Designing a minibinder for a CoA-binding domain-containing protein

The target is a CoA-binding domain-containing protein from Gemmataceae.

Target sequence: MAQPTIAIIGASADRAKFSNKAIRAYLKAGYTVYPVHPTATTIEGLTVYPNVAALPVSQLDRASLYLPPAIGVTVLPDLAKLQIGELYLNPGADGPEVIAKAQELGLNALQACSLIAAGFHDDPDA

Starting binder sequence: MTKEEIEEIFEEIFSNKKIQKLYEDMVKEQGEENGIKFMGQQIVQYFKEKGKVTYDNLFSVYKKFFPNLSDEEIDSMIRISASYMGLEYILN

Computed backbone of the complex, before any changes:
């Protein structure tokens, strides 16, 4: 059976960061996880993609944004080219310009923490 | 809300050491405002899991546990969460 999929945009190798906690949480939840970061190559044993356009899929069940709003708003056009079930705008990434752009592009954006949405109320490995 | 319900929320969310650690991590990473947003999302998730999501329940908990937020700020948090979490019915 095909696993559900998530892209973690603004991924980090730093296990203290919420983007890393989310990678670990979604792996435990049985997701195929695609980390996105401009220069990292491997995070938590996963292949990292340099940008959204490089993702090897045309469809995602979830996408999760962990970028400052000024940067996050710039990646939304590429996300809009994919079929995305839910786009999570995590605390700190949910600036008004990101929300407005997501609405303009027809993205199903949610102002919610994707870690909580995975069913984790604590650090998945802490 | 009953006193027992308030005590349960306090124990399950606000005195939960694992959730408290995530709150502290969020504050360190994104600041106190975003830490409060994060805890608000924990509250909404708690009520969703219990099947007791009402505007009044959310408002009462936010007011009790975030006394420095204005009523307008609390109302805004509830309305945003309702819109994005499929809970629009509580806004009537």
């Amino acid at each position: 059976m095909a696993q559900p999929t998530i892209a973690i945009i603004g991924a980090s190798a730093d296990r203290a960061k919420f983007s890393n906690k989310a990678i670990r949480a979604y792996l435990k939840a049985g997701y195929t996880v695609y980390p996105v970061h401009p220069t990292a190559t491997t995070i938590e044993g996963l292949t990292v993609y340099p940008n959204v356009a490089a993702l090897p899929v045309s469809q995602l069940d979830r996408a999760s944004l962990y970028l400052p709003p000024a940067i996050g708003v710039t990646v939304l056009p590429d996300l809009a080219k994919l079929q995305i079930g839910e786009l999570y705008l995590n605390p700190g990434a949910d600036g008004p310009e990101v929300i407005a752009k997501a609405q303009e592009l027809g993205l199903n954006a949610l102002q919610a923490c994707s870690l909580i949405a995975a069913g984790f109320h604590d650090d998945p490995d802490a | 809300m009953t006193k027992e319900e308030i005590e349960e929320i306090f124990e399950e969310i606000f005195s939960n050491k694992k959730i408290q650690k995530l709150y502290e991590d969020m504050v360190k990473e994104q600041g106190e405002e975003n830490g409060i947003k994060f805890m608000g999302q924990q509250i909404v998730q708690y009520f969703k899991e219990k099947g007791k999501v009402t505007y009044d329940n959310l408002f009462s908990v936010y007011k009790k546990f975030f006394p420095n937020l204005s009523d307008e700020e609390i109302d805004s948090m509830i309305r945003i969460s309702a819109s994005y979490m499929g809970l629009e019915y509580i806004l009537n």

All structures and binding effects described here are computed, and none has been measured.

Q: Round 1 takes the starting design as the reference and makes L22K and E29P in helix 2, and K37A in helix 3. L22 rests against the target's F18, K21, L115, D122 and D123. E29 touches the target's K17 and F18 and hydrogen-bonds to the F18 backbone, while K37 forms a salt bridge with the target's D94. What should this do to engagement?

A: Probably much weaker engagement, with no reliable bound model. Charge in a nonpolar spot, proline in a helix and a lost salt bridge could each contribute. The reference stands.

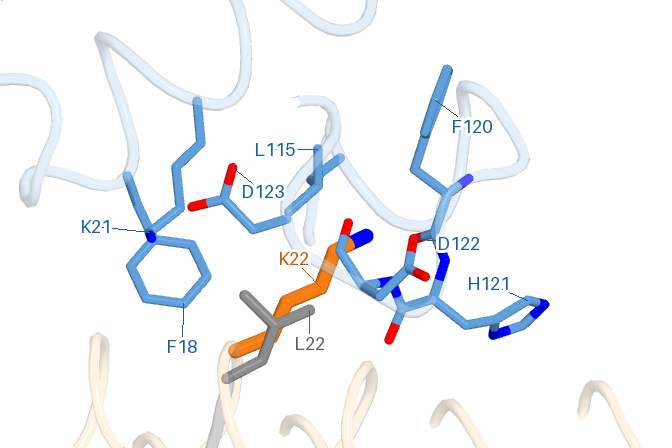
L22K overlaid on the earlier design's pose near the target's F18, K21 and D122, with the old side chain gray, the new one orange and target residues blue. Here and below, any dashes link polar atoms that lie close in one sampled model; only those that persist from model to model count as bonds in the text.

Q: Round 2 tries M26I, E29I and K37H. M26, in helix 2, lies against the target's F18 and P91, and E29 and K37 make the polar links just described. Do these swaps disrupt association?

A: Yes, predicted association is severely disrupted, and the binder's placement is uncertain. Isoleucine cannot form glutamate's side-chain hydrogen bond, and the shorter, mostly neutral histidine may be a poor substitute for lysine. The swaps are dropped.

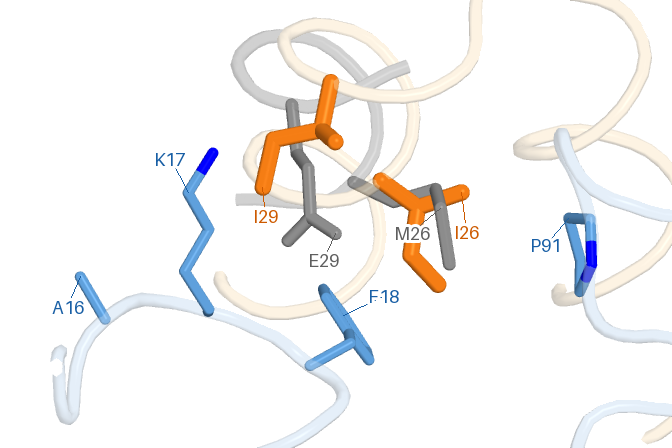
E29I and M26I overlaid on the earlier pose near the target's K17, F18 and P91.

Q: Round 3 combines L22E, D25F and Y84L. Next to L22 in helix 2, D25 touches the target's F18 and pairs with its K21, though the like-charged D123 is close. Y84, in helix 5, meets the target's Q111. Will the target be bound less tightly?

A: Yes, far less tightly by prediction, again without a trustworthy pose. E22 would put an acid beside the target's D122 and D123, and F25 cannot form a salt bridge. Either may matter, and nothing is kept.

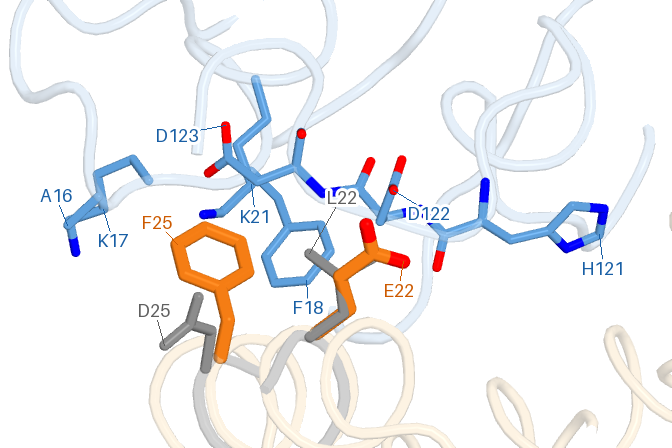
L22E and D25F overlaid on the earlier pose near the target's F18, K21, D122 and D123.

Q: Round 4 makes only K37F, replacing the partner of the target's D94. How does this variant fare against the reference?

A: It is predicted to fare far worse, with no dependable bound structure, and is discarded. This swap alone is enough, which suggests that the positive charge facing D94 helps hold the binder in place.

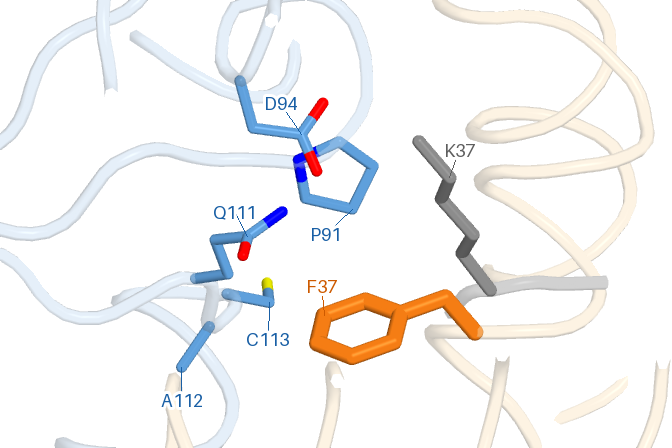
K37F overlaid on the earlier pose near the target's P91 and D94.

Q: Round 5 brings F14K in helix 1, I19M in helix 2 and M39R in helix 3. I19 touches the target's H121, while F14 and M39 make no lasting target contact. Would this be expected to raise or lower binding?

A: Raise it greatly, most likely, and this becomes the reference. M19 still touches H121, and K14 and R39 stay clear of the target. The binder's Q42 loses contact with the target's I116 and now bonds to the H121 backbone, while Y84 leaves the target's Q111. The contacts do not explain the gain, and no single swap can be credited.

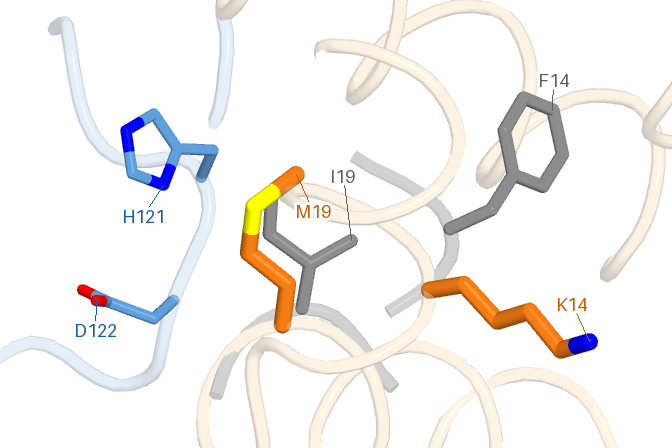
I19M and F14K, with the target's H121 and D122.

Q: Round 6 applies K18Q, D25E and E29N, all in helix 2. The binder's K18 lies against the target's D122 and A126, D25 pairs with the target's K21, and E29 bonds to the target's F18 backbone. Is binding predicted to strengthen or weaken?

A: It is predicted to weaken sharply, so the reference stays. E25 keeps the salt bridge, but Q18 only grazes its partners, and the shorter N29 loses the hydrogen bond. Those losses are the likelier causes.

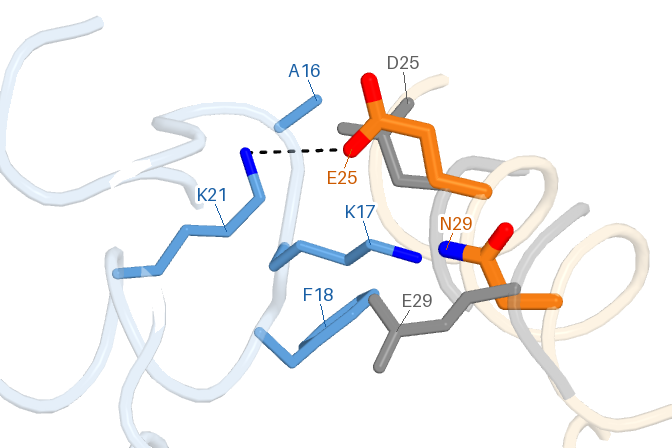
D25E and E29N, with the target's A16, K17, F18 and K21.

Q: Round 7 tests E29S, E49Y and I80L. E29 holds the target's F18 loop edge, E49 in helix 3 hydrogen-bonds to the target's H121, and I80 in helix 5 brushes the target's Q111. What is the consequence for engagement?

A: Probably weaker engagement, and the swaps are dropped. S29 scarcely reaches F18, Y49 touches H121 without bonding, and L80 changes little. The binder's Q45 gains contact with the target's G119, but N34 loses its bond to the target's G92 backbone. The missing hydrogen bonds may account for the decline.

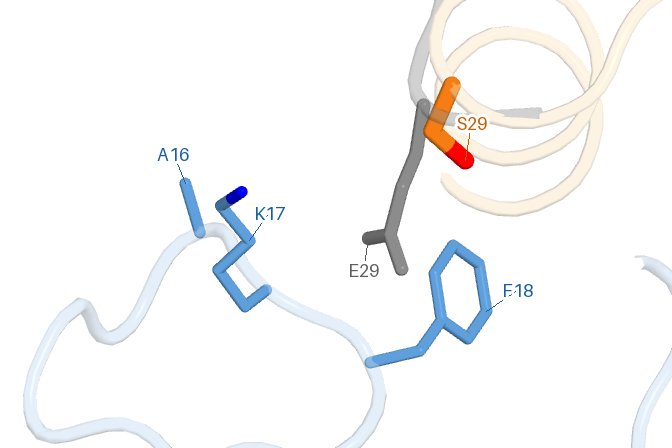
E29S, with the target's A16, K17 and F18.

Q: Round 8 makes K18R, F38I and Y84E. K18 meets the target's D122 and A126, F38 in helix 3 nestles among its F18, C113 and I116, and Y84 now touches its L110 and A112. Is association disrupted?

A: Yes, predicted association suffers, and the reference holds. R18 adds a salt bridge to the target's D122 and a bond to its D123 backbone, and E84 touches its L110 and Q111. I38 picks up the target's P91 but loses F18, as does the binder's D25. Poorer coverage of that ring may outweigh the new polar links.

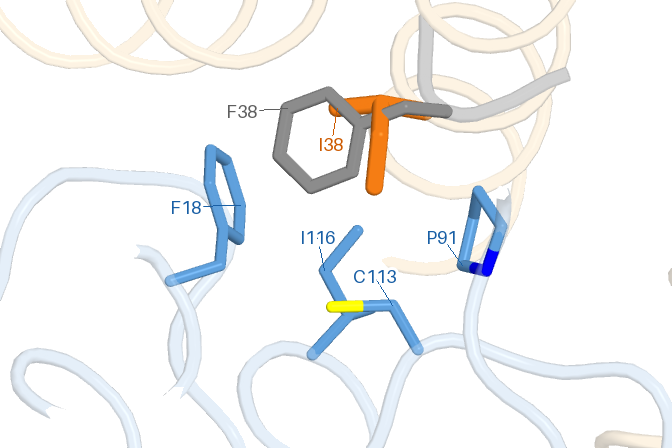
F38I, with the target's F18, P91, C113 and I116.

Q: Round 9 introduces L22Y, M26Q and Q42L. L22 and M26 both touch the target's F18, M26 also reaches its P91, and Q42 in helix 3 bonds to its H121 backbone. Will the target be held less tightly?

A: Yes, much less tightly in the model, so none is kept. Y22 leaves the target's K21 and gains H121 and D123, Q26 loses P91, and L42 trades the hydrogen bond for contact with the target's I116 and H121. Putting a polar group on a nonpolar patch while removing a bonding one could be costly.

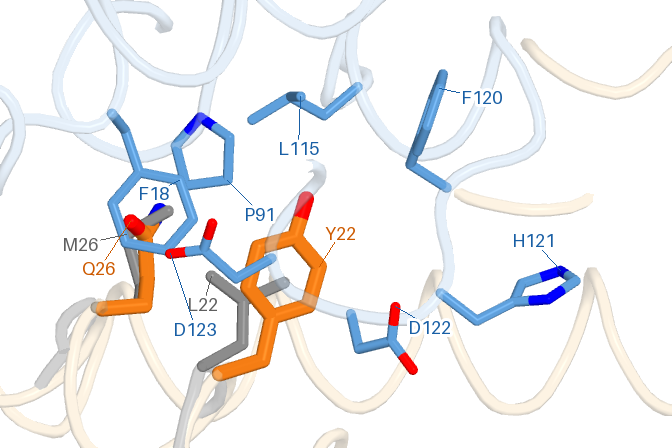
L22Y and M26Q, with the target's F18, P91, H121 and D122.

Q: Round 10 makes S83K in helix 5, where serine has no persistent target contact. How does it compare with the reference?

A: It is predicted to fare about equally and is not adopted. K83 does not engage the target either, which probably explains the tolerance.

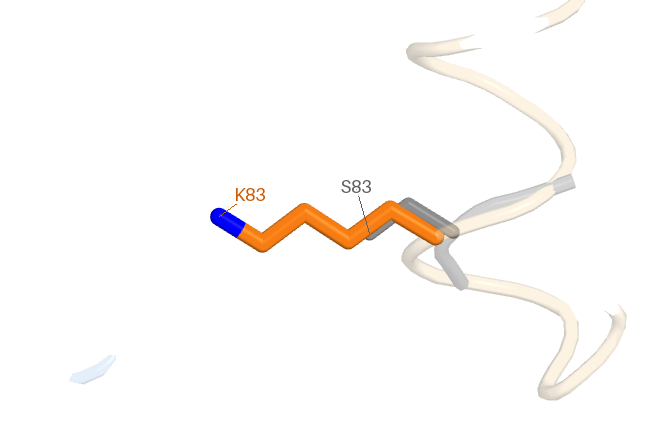
S83K, with no target residue near enough to be drawn.

Q: Round 11 tries L22F, D25E and Y46R. L22 sits against the target's F18, K21, L115 and D122, D25 pairs with that K21, and Y46 in helix 3 skims the target's H121. Should binding rise or fall?

A: Neither; predicted binding is essentially unchanged, and the reference stays. F22 keeps leucine's contacts and adds H121, E25 retains the salt bridge, and R46 remains marginal. Preserving the chemistry at 22 and 25 seems sufficient.

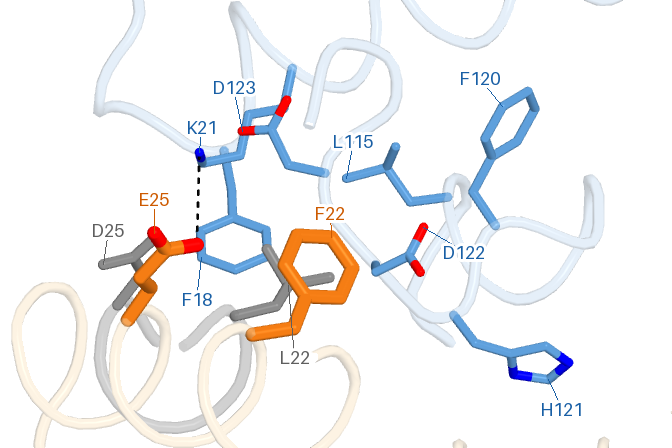
L22F and D25E, with the target's F18, K21, L115 and D122.

Q: Round 12 makes Q45L in helix 3, where glutamine touches the target's I116. Is it predicted to strengthen or weaken binding?

A: It is predicted to strengthen it, giving a new reference. L45 extends across the target's I116, G119, F120 and H121. The binder's Y84 also gains I116, while L22 loses the target's L115. Leucine probably suits this largely nonpolar surface better than an amide does.

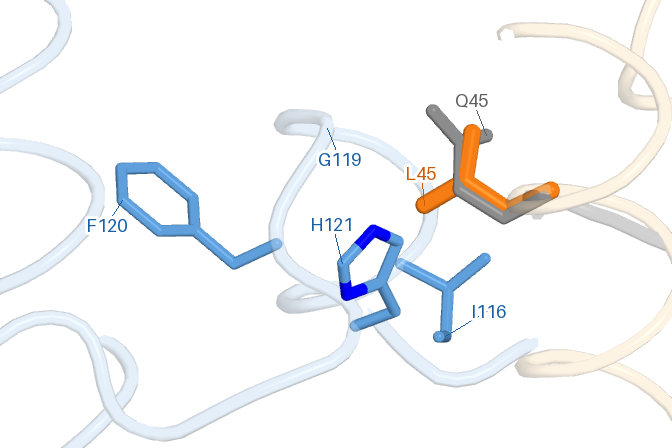
Q45L, with the target's I116, G119, F120 and H121.

Q: Round 13 combines Y46K with Y84M and M85L in helix 5. Y46 now rests on the target's H121, Y84 covers its L110, A112, I116 and A117, and M85 just brushes I116. What happens to engagement?

A: Probably no real change, so the reference remains. K46 hydrogen-bonds to H121 and L85 settles against I116, while M84 gives up L110. Gains and losses may cancel.

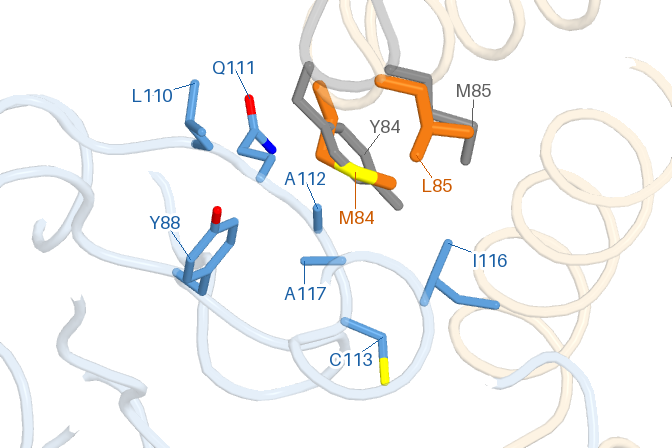
Y84M and M85L, with the target's L110, A112, I116 and A117.

Q: Round 14 puts N34Y, K37P and E49A into helix 3. N34 touches the target's P91 and bonds to its G92 backbone, K37 pairs with its D94, and E49 bonds to its H121. Does this disrupt association?

A: Yes, severely by prediction, and the variant is dropped. Y34 touches P91 and G92 without bonding, and P37 and A49 lose their partners. The binder's Q41 loses its bond to the target's C113 backbone, and Y84 leaves the target's L110 and I116. Lost polar anchors and a helix distorted by proline are plausible causes.

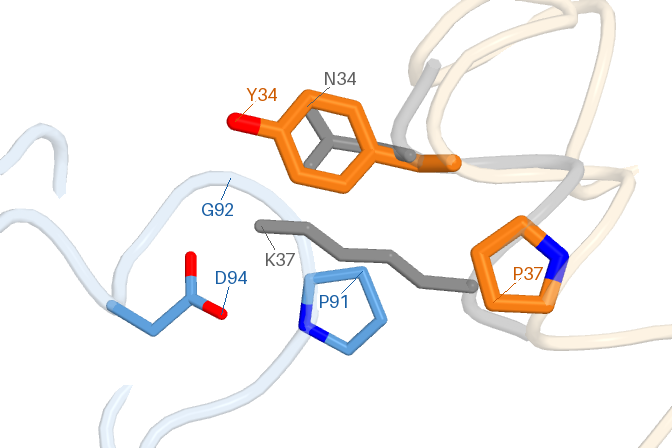
N34Y and K37P, with the target's P91, G92 and D94.

Q: Round 15 pairs Y84M and M85L with Y62H in helix 4. Y62 has no stable target contact, while Y84 and M85 face the target's I116 region as before. Will the target be bound less tightly?

A: No, more tightly according to the prediction, and this becomes the reference. M84 touches the target's Y88, A112, I116 and A117, L85 rests on I116, and the binder's E49 lies closer against the target's H121. H62 stays off the interface. Better nonpolar packing may help, but the same helix 5 pair gave no net gain alongside Y46K, so the credit belongs to the combination.

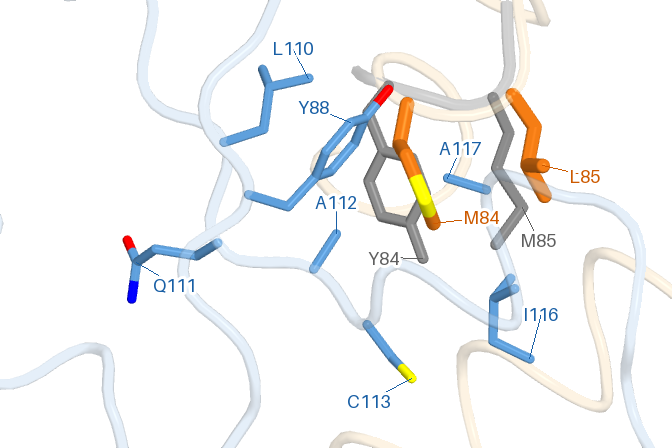
Y84M and M85L, with the target's Y88, A112, I116 and A117.

Q: Round 16 makes only D25M. D25 touches the target's F18 and pairs with its K21, close to its acidic D123. How does the variant fare?

A: It is predicted to fare worse and is not kept. M25 touches the target's A16, F18 and K21, but the salt bridge is gone. That pairing appears to be worth more than extra packing and relief from the nearby like charge.

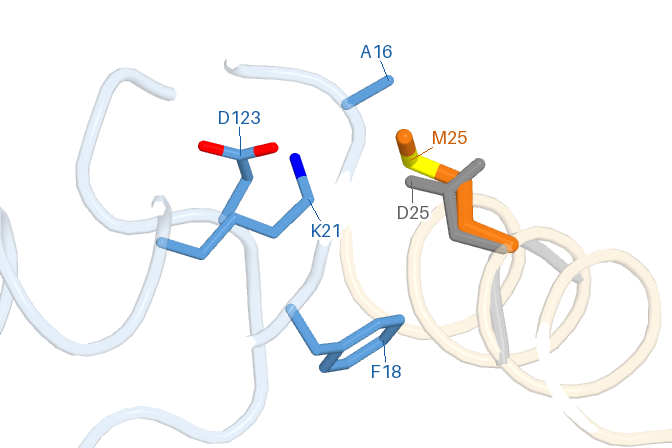
D25M, with the target's A16, F18, K21 and D123.

Q: Round 17 makes K18S, E29Q and L85Y. K18 touches the target's D122 and A126, E29 touches its K17 and bonds to its F18 backbone, and L85 rests on its I116. Would binding be expected to rise or fall?

A: Fall, most likely, leaving the reference in place. S18 bonds to D122, Q29 to the target's A16 backbone and Y85 to the I116 backbone. However, the A126 and K17 contacts and the F18 bond disappear, and the binder's M84 leaves the target's Y88. The new hydrogen bonds apparently do not make up for these losses.

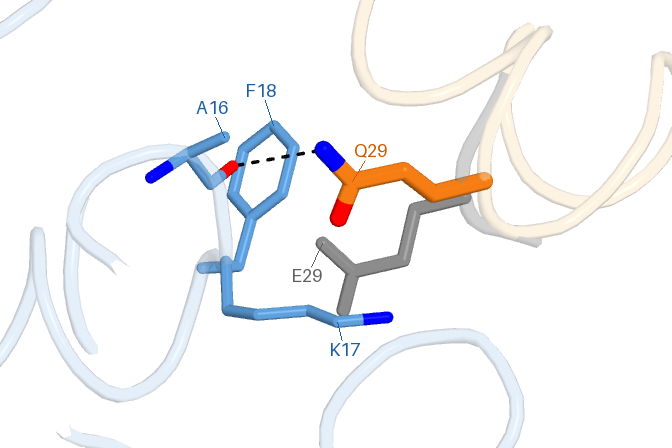
E29Q, with the target's A16, K17 and F18.

The best design overall comes from round 15 and carries F14K, I19M, M39R, Q45L, Y62H, Y84M and M85L. Its modelled interface is confident, and it is predicted to bind far better than the start.

Final binder sequence: MTKEEIEEIFEEIKSNKKMQKLYEDMVKEQGEENGIKFRGQQIVLYFKEKGKVTYDNLFSVHKKFFPNLSDEEIDSMIRISASMLGLEYILN

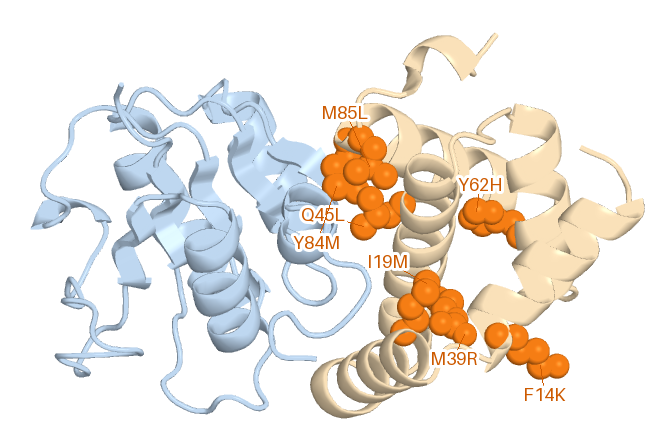
The whole final complex, with the target pale blue, the binder pale orange and the side chains that differ from the start as orange spheres.

The predictions favor a binder that covers two nonpolar areas. The target's F18 takes hydrophobic side chains at binder positions 22 (leucine or phenylalanine), 26 (methionine) and 38 (phenylalanine). The surface around the target's I116 favors leucine at 45, with M84 and L85 alongside in the best design. K14, M19 and R39 are worth keeping together, although their benefit is unexplained.

Around these areas, the predictions favor lysine at binder position 37 for the target's D94, an acid at 25 for its K21, and glutamate at 29 for its F18 backbone. The best design also keeps K18 by the target's D122, and hydrogen bonds from N34, Q41, Q42 and E49 to the target's G92, C113 and H121. Single swaps support the roles of 25, 37 and 45, while the rest is inferred from combinations and modelled contacts. The predictions argue against trading the salt bridges for hydrophobic bulk, replacing E29, putting charge at 22, or placing proline in the interface helices.